The target was the catalytic subunit of molybdopterin synthase from Actinomycetota, with this sequence: MPELVYAVVTDAPVHIQELSKLVANPHSGAVVTFCGDVRDHDGGKEVASLLYEIHPSAPEQIKLITQSVIGRFEIEKVAVAHRYGDIAIGETAFAVAVSAAHRQAAFDACAAIVDEVKAKLPIWKHQKFTDGSDEWVNCA

The starting design was an 80-residue minibinder: NDLEKAIEIADEYADLIENADPDDLEELLEEAYDLAAEFQRQAKRISRRYGYDPELKELLKELRKASFKLYSFVDEAKKQ

This is the structural model for those sequences.
Amino acid sequence: MPELVYAVVTDAPVHIQELSKLVANPHSGAVVTFCGDVRDHDGGKEVASLLYEIHPSAPEQIKLITQSVIGRFEIEKVAVAHRYGDIAIGETAFAVAVSAAHRQAAFDACAAIVDEVKAKLPIWKHQKFTDGSDEWVNCA
Amino acid sequence: NDLEKAIEIADEYADLIENADPDDLEELLEEAYDLAAEFQRQAKRISRRYGYDPELKELLKELRKASFKLYSFVDEAKKQ
């Protein structure tokens, strides 16, 4: 069974190198990572600021969502983190690391984890743009 | 667009969860959570299709509210 070794929703910085280290092990020839970093543009507009707000259940839900996915894949370890609060442009909002014996399973699992978390995690972002407009968007 | 329906449906789940037979509760909570996630997905689709339309800002806020109500009902029920 795959092991979820790290799953957090946090207001602290998220660093993919730490997640990658957590999933490394002697049985895994592959590590696949994903970073969802805050961009300076969205929808063709320049971003002035970005805030992620969570429902209080999000820390528990990221664990449940990820666990519902990883059992379908021949992988070893998974680490996942989503940041909330005020996040600076260029910083990581969402990170996933997957280790597996073989690379294809690690790629497939990473993609599935990213898709399922983005679909189900109770988190919304509020973007303000330099032209003074704003929006609330579900999914980081 | 079913903005009024989304909030009404969320409120109906509050009553259903409160009165549920213990044997049915787990499935009902899964249904409520899936609905909350669906409201989030609908809000994302609307945002992508219509962009930054001021007339849709209120709809998106109400979808966020409905989804978070459902998440709260589920979370509170699990803690009992």
């Amino acid at each position: 069974m795959p092991e979820l070794v790290y799953a957090v929703v946090t207001d602290a910085p998220v660093h993919i190198q730490e997640l990658s280290k957590l999933v490394a092990n002697p049985h895994s020839g592959a590590v696949v990572t994903f970073c969802g970093d805050v961009r300076d543009h969205d929808g063709g507009k320049e971003v002035a600021s970005l805030l992620y707000e969570i429902h209080p259940s999000a820390p528990e839900q990221i664990k449940l969502i990820t666990q519902s996915v990883i059992g379908r894949f021949e992988i070893e370890k998974v680490a996942v983190a989503h940041r909330y609060g005020d996040i600076a442009i260029g910083e990581t909002a969402f990170a996933v690391a997957v280790s597996a014996a073989h690379r294809q399973a690690a790629f497939d699992a990473c993609a599935a984890i990213v898709d399922e978390v983005k679909a189900k995690l109770p988190i919304w972002k509020h973007q303000k743009f330099t032209d003074g407009s704003d929006e609330w968007v579900n999914c980081a | 667009n079913d903005l009024e329906k989304a909030i009404e449906i969320a409120d109906e789940y509050a009553d259903l969860i409160e009165n549920a037979d213990p044997d049915d509760l787990e499935e009902l909570l899964e249904e409520a959570y899936d609905l909350a996630a669906e409201f989030q997905r609908q809000a994302k689709r609307i945002s992508r299709r219509y962009g930054y339309d001021p007339e849709l800002k209120e709809l998106l806020k109400e979808l966020r509210k409905a989804s978070f109500k459902l998440y709260s009902f589920v979370d509170e029920a699990k803690k009992q």

All the structures and outcomes we'll see came from computation, and none was checked by experiment.

The binder laid its second and third helices against a target strand bearing Trp124 and the loops around it. From the second helix, Tyr33 reached the target's Gln61 and Lys120. From the third, Phe68, Tyr71 and Ser72 gathered around the target's His55. Each mutant was built on the best design so far, which I'll call the reference.

## Mutant 1: positions 40 and 75

When Gln40 to Glu and Asp75 to Glu were introduced, predicted binding declined sharply, and no reliable pose emerged. In the second helix, Gln40 had hydrogen-bonded to the target's Trp124 and Leu121 backbone, and glutamate lacks its donor group. In the third, Asp75 already sat near the target's like-charged Glu60. Either swap could have been responsible.

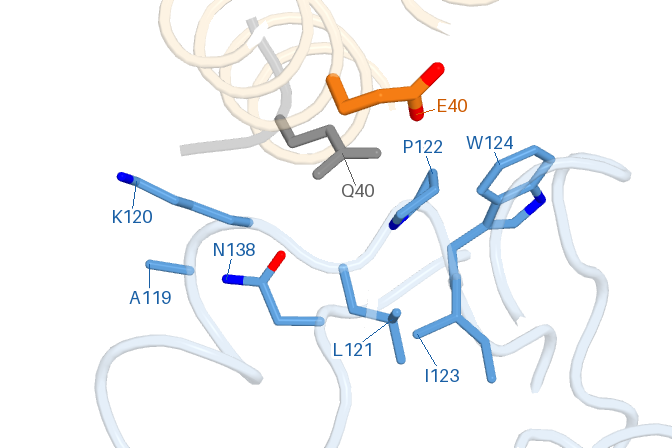
Gln40 to Glu near the target's Leu121, Trp124 and Asn138, with the old side chain gray, the new one orange and target residues blue. These views use one predicted model apiece and draw its polar contacts as dashes; some don't hold up in repeat predictions, and the text doesn't count them.

## Mutant 2: position 64

All told, the Arg64 to Glu mutant was predicted to bind more strongly, and it became the reference. From the third helix, arginine had rested on the target's Trp124 and Trp136. Glutamate kept Trp124 and hydrogen-bonded to the Asn138 backbone, which may explain the gain. Meanwhile, the binder's Gln40 traded its hydrogen bond with Trp124 for one with the Ile123 backbone.

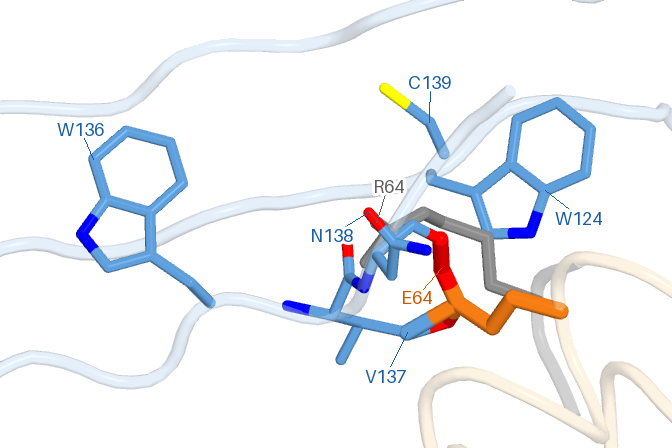
Arg64 to Glu beside the target's Trp124, Trp136 and Asn138.

## Mutant 3: position 37

Next came Ala37 to Leu, whose predicted binding was far weaker than the reference's. This second-helix alanine had only grazed the target's Ala119 and Lys120. With leucine, the model could not place the binder convincingly, perhaps because the larger side chain crowded a close approach.

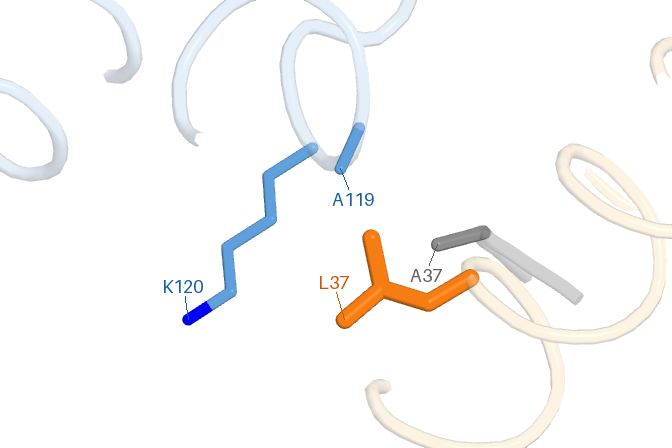
Ala37 to Leu next to the target's Ala119 and Lys120.

## Mutant 4: positions 37, 40 and 64

The thing to know about combining Ala37 to Leu, Gln40 to Lys and Glu64 to Arg is that it weakened the predicted interaction. Leu37 now leaned on the target's Lys120, so leucine could fit in some settings, but the binder's Tyr33 lost its hydrogen bond there. Lys40 bonded to the target's Lys118 backbone in place of Ile123. Arg64 gave up Asn138 and formed a salt bridge with the target's Glu53. Two of these swaps installed residues that had already fared worse individually, so Lys40 was hard to judge.

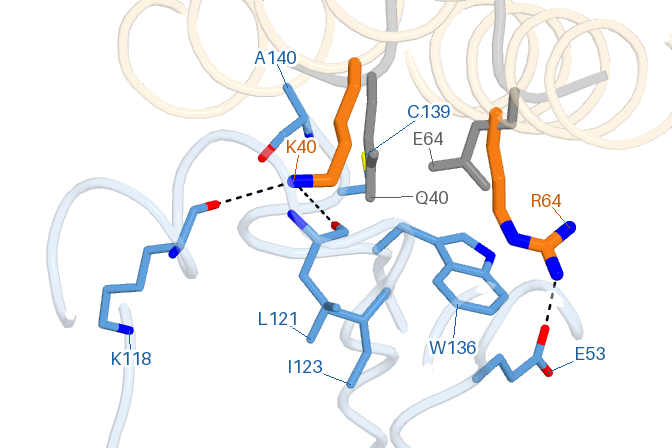
Gln40 to Lys and Glu64 to Arg, with the target's Glu53, Lys118, Ile123 and Trp136.

## Mutant 5: positions 37 and 68

According to the prediction, Ala37 to Gly with Phe68 to Leu made the binder much worse at holding the target, leaving no dependable pose. Phe68 had lain against the target's His55, Pro56 and Trp124, a patch of rings that leucine might cover poorly. Glycine also tends to destabilize helices, so both swaps were suspects.

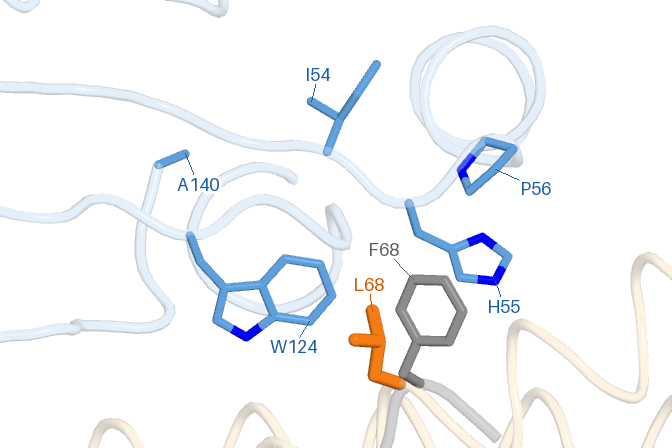
Phe68 to Leu among the target's His55, Pro56 and Trp124.

## Mutant 6: positions 44 and 61

Relative to the reference, Lys44 to Glu with Lys61 to Asp seemed to favor complex formation in the model, and both were carried forward. In the second helix, Lys44 had just brushed the target's Lys118, whereas Glu44 formed a salt bridge with its Lys125. The binder's position 61, in the third helix, made no lasting contact either way. Acid near these target lysines made chemical sense, but the pose also shifted and neither swap was tried alone.

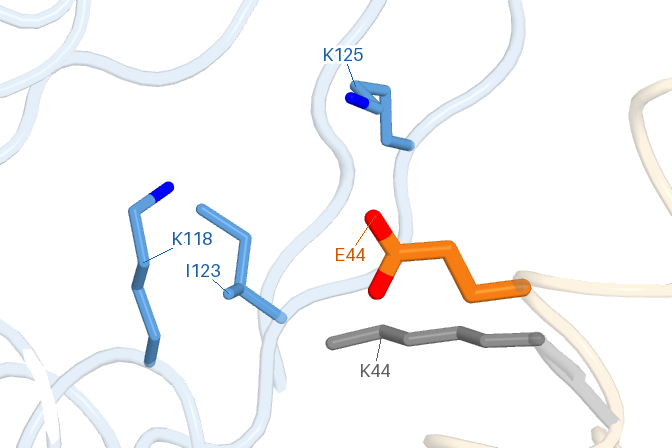
Lys44 to Glu near the target's Lys118, Ile123 and Lys125.

## Mutant 7: positions 48 and 53

With Arg48 to Ser and Asp53 to Trp in the binder, predicted binding declined. Arg48, late in the second helix, had only skimmed the target's Asp42, and serine held no contact. Position 53, in the following loop, stayed off the target before and after. The contacts offered little explanation.

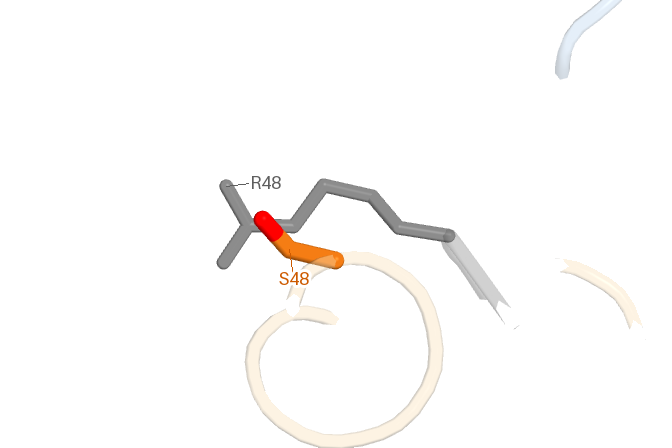
Arg48 to Ser, with the old binder laid onto the new pose and no target residue near enough to draw.

## Mutant 8: positions 33, 50 and 56

Overall, the mutant carrying Tyr33 to Arg, Tyr50 to Glu and Leu56 to Asn was expected to bind far more weakly. Arg33 kept tyrosine's contacts with the target's Lys120 but lost both the packing and the hydrogen bond with Gln61. The binder's positions 50 and 56 never engaged the target steadily, though replacing their hydrophobic side chains could have unsettled its own helices.

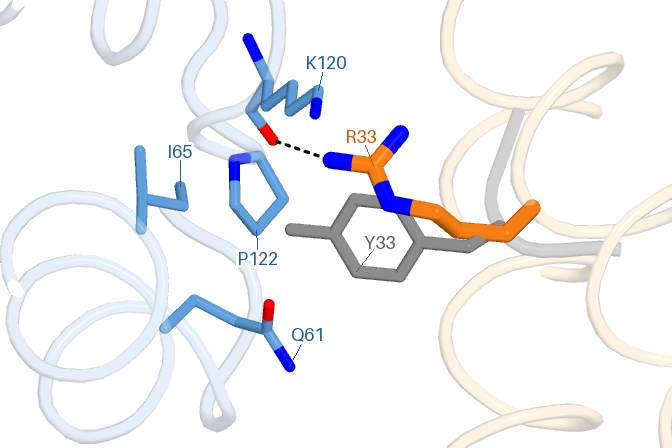
Tyr33 to Arg by the target's Gln61 and Lys120.

## Mutant 9: position 37

For Ala37 to Asp, computed binding fell far below that of the reference, with no credible pose. Alanine had made only glancing contact with the target's Ala119. Aspartate is larger, charged and poor at forming helices, and any of those traits might have told against it here.

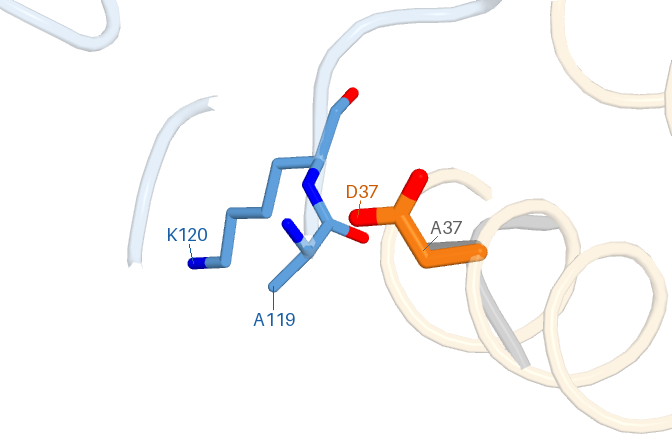
Ala37 to Asp, laid onto the reference pose, near the target's Ala119 and Lys120.

## Mutant 10: position 52

What mattered about Tyr52 to Leu was that it greatly weakened the predicted interaction. From the loop between the two contacting helices, tyrosine had packed against the target's Lys45. With leucine, the binder found no settled position. Since this swap came alone, it suggested that the loop needed a ring's reach or flat face.

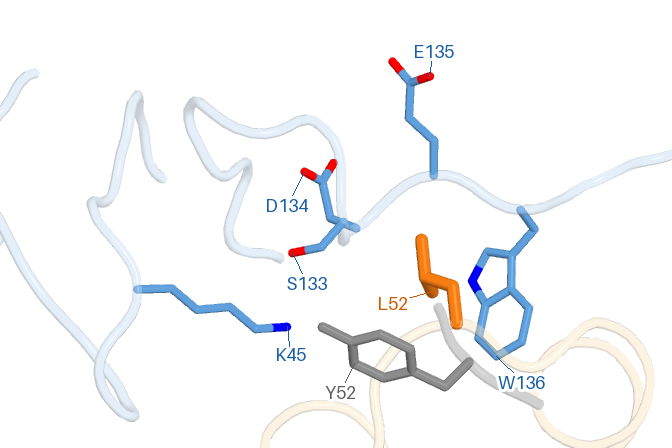
Tyr52 to Leu, laid onto the reference pose, by the target's Lys45 and Ser133 through Trp136.

## Mutant 11: positions 48 and 71

By the model's account, Arg48 to Val with Tyr71 to Ala left the binder much less able to hold the target, and its placement became uncertain. Tyr71 had spanned the target's His55, Pro122 and Trp124, which alanine is too small to do. That looked the likelier cost, although losing Arg48 near the target's Asp42 may have contributed.

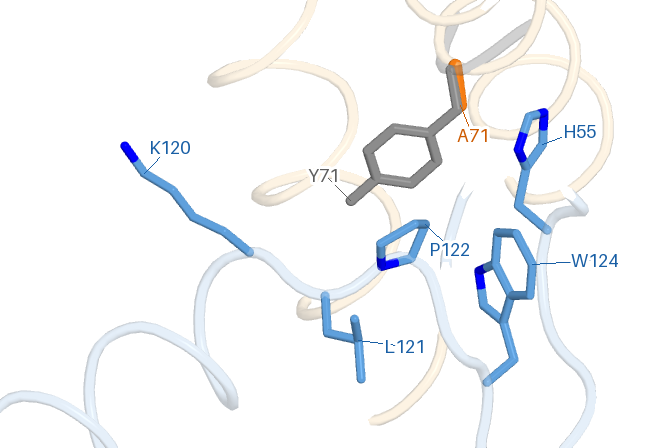
Tyr71 to Ala, laid onto the reference pose, facing the target's His55, Pro122 and Trp124.

## Mutant 12: positions 34 and 53

Against the reference, Asp34 to Ala with Asp53 to Leu appeared to strongly disfavor the modelled complex, and no trustworthy pose remained. The binder's Asp34 had lightly touched the target's Lys120, while its Asp53 had no regular partner. Such sparse contacts did not explain so large a drop.

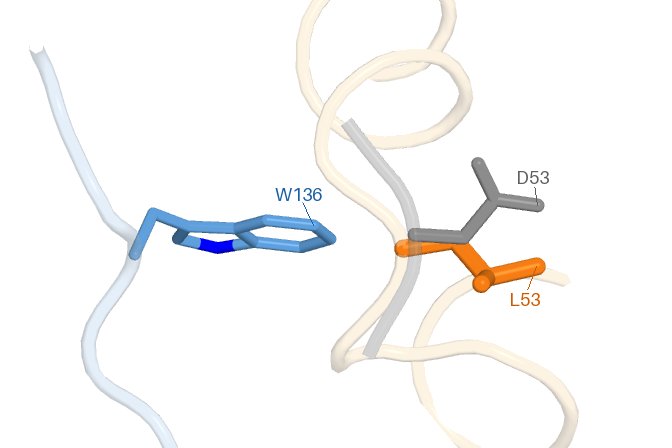
Asp53 to Leu, laid onto the reference pose, with the target's Trp136.

## Mutant 13: positions 44, 68 and 71

When Glu44 to Phe, Phe68 to Ile and Tyr71 to Arg went in together, predicted binding fell steeply. The swaps removed the acid paired with the target's Lys125 and both rings that had covered its His55 and Trp124. No firm pose was found, and the loss could not be assigned to one swap.

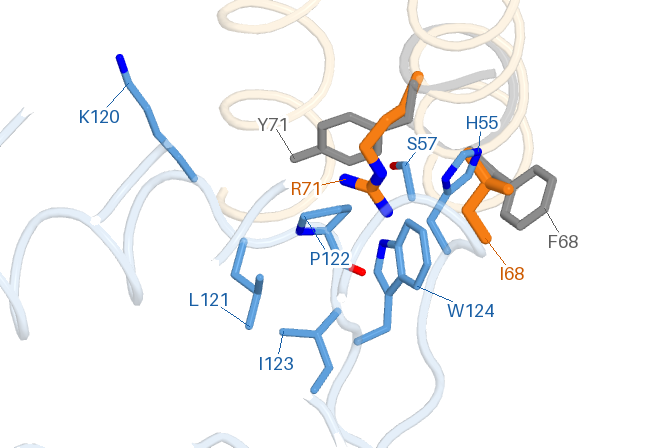
Tyr71 to Arg and Phe68 to Ile, laid onto the reference pose, near the target's His55, Pro122 and Trp124.

## Mutant 14: positions 48 and 68

Taken as a whole, Arg48 to Asn with Phe68 to Ile gave much weaker predicted binding. Asn48 lost arginine's faint contact with the target's Asp42. Ile68 still met the target's Trp124 but no longer His55 or Pro56, and the pose moved. This fitted a need for a broad ring at 68, though that position was never changed alone.

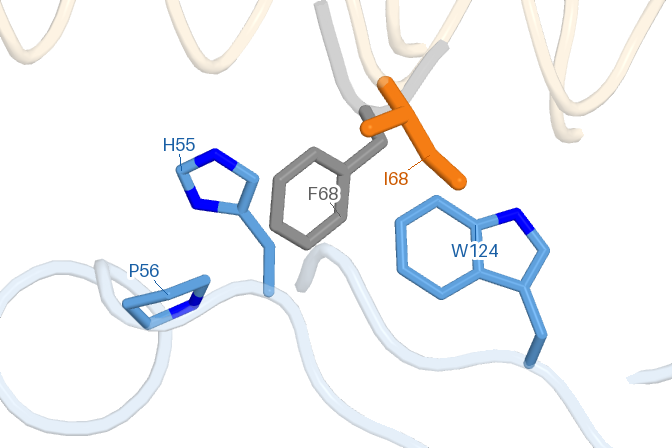
Phe68 to Ile against the target's His55, Pro56 and Trp124.

## Mutant 15: positions 40, 47 and 52

Here the swaps were Gln40 to Lys, Ser47 to Gln and Tyr52 to Trp, and predicted binding was stronger, making this the new reference. Lys40 exchanged hydrogen bonds to the target's Leu121 and Ile123 backbone for one to the Lys118 backbone, and packed against Trp124. In the same helix, Gln47 reached the target's Lys125 backbone, where serine had held no contact. Trp52 left the target's Lys45 and spread across Ser133, Asp134 and Glu135. Longer reach and a broader ring plausibly helped, but the credit belonged to the set.

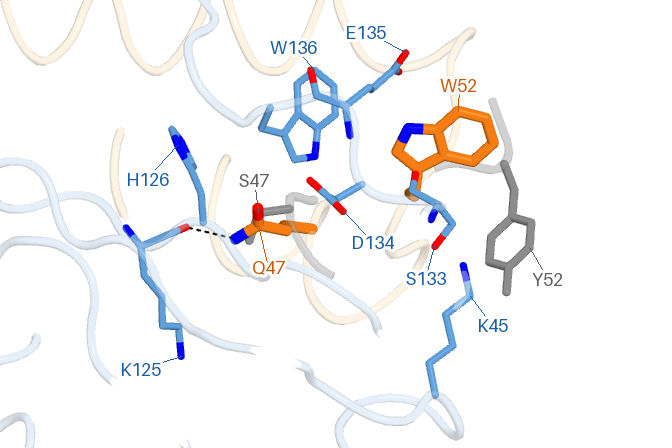
Tyr52 to Trp and Ser47 to Gln, with the old binder laid onto the new pose, near the target's Lys125 and Ser133 through Glu135.

## Mutant 16: positions 40, 51 and 53

The point about Lys40 to Arg, Gly51 to Val and Asp53 to Asn was that they left the predicted interaction about the same, so the reference stayed. Arg40 kept lysine's contacts and added hydrogen bonds to the target's Ala119 and Leu121 backbone. In the binder's loop, Val51 lost glycine's slight touch on the target's Trp136, and Asn53 remained unengaged. The extra bonds either added little or were offset by the loop swaps.

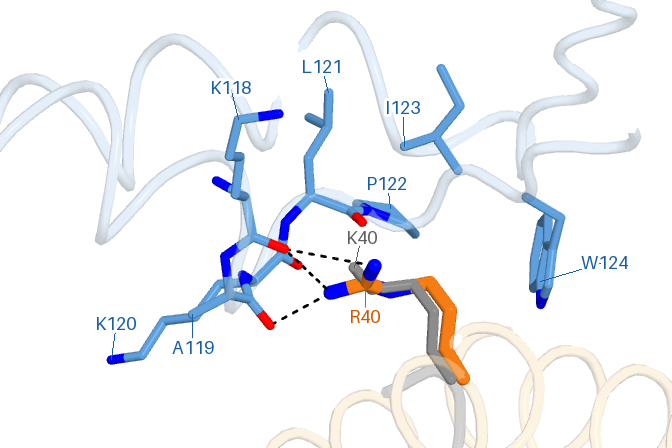
Lys40 to Arg along the target's Lys118 through Trp124.

## The design and its target

The best design was mutant 15, with a confidently modelled interface and far better predicted binding than the start. It carried Gln40 to Lys, Lys44 to Glu, Ser47 to Gln, Tyr52 to Trp, Lys61 to Asp and Arg64 to Glu.

Its sequence was: NDLEKAIEIADEYADLIENADPDDLEELLEEAYDLAAEFKRQAERIQRRYGWDPELKELLDELEKASFKLYSFVDEAKKQ

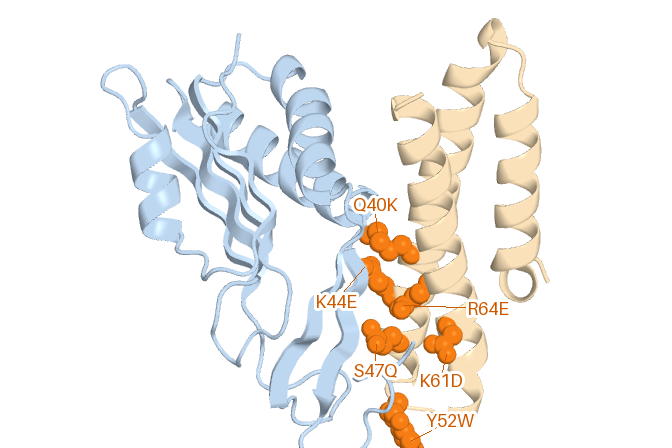
The final complex, with the target pale blue, the binder pale orange and side chains changed from the start as orange spheres.

So what did this target want? The predictions favored aromatic rings at binder positions 68 and 71, covering the target's His55 and Trp124, with Ser72 hydrogen-bonding to His55. They also favored keeping Tyr33 against the target's Gln61 and Lys120, and a large aromatic at binder position 52.

Among the binder's polar residues, they favored long hydrogen-bond donors facing the target's backbone: lysine or arginine at 40 and glutamine at 47. Glutamate was preferred to arginine at 64, where it ended up against the target's Trp124 and His126. Glu44 also came with a gain, although its salt bridge was not among the final design's main contacts.

The clearest things to avoid, on single-swap predictions, were leucine or aspartate in place of the binder's Ala37 and leucine at 52. Replacing the rings at 33, 68 or 71 also accompanied large predicted losses, but always alongside other swaps.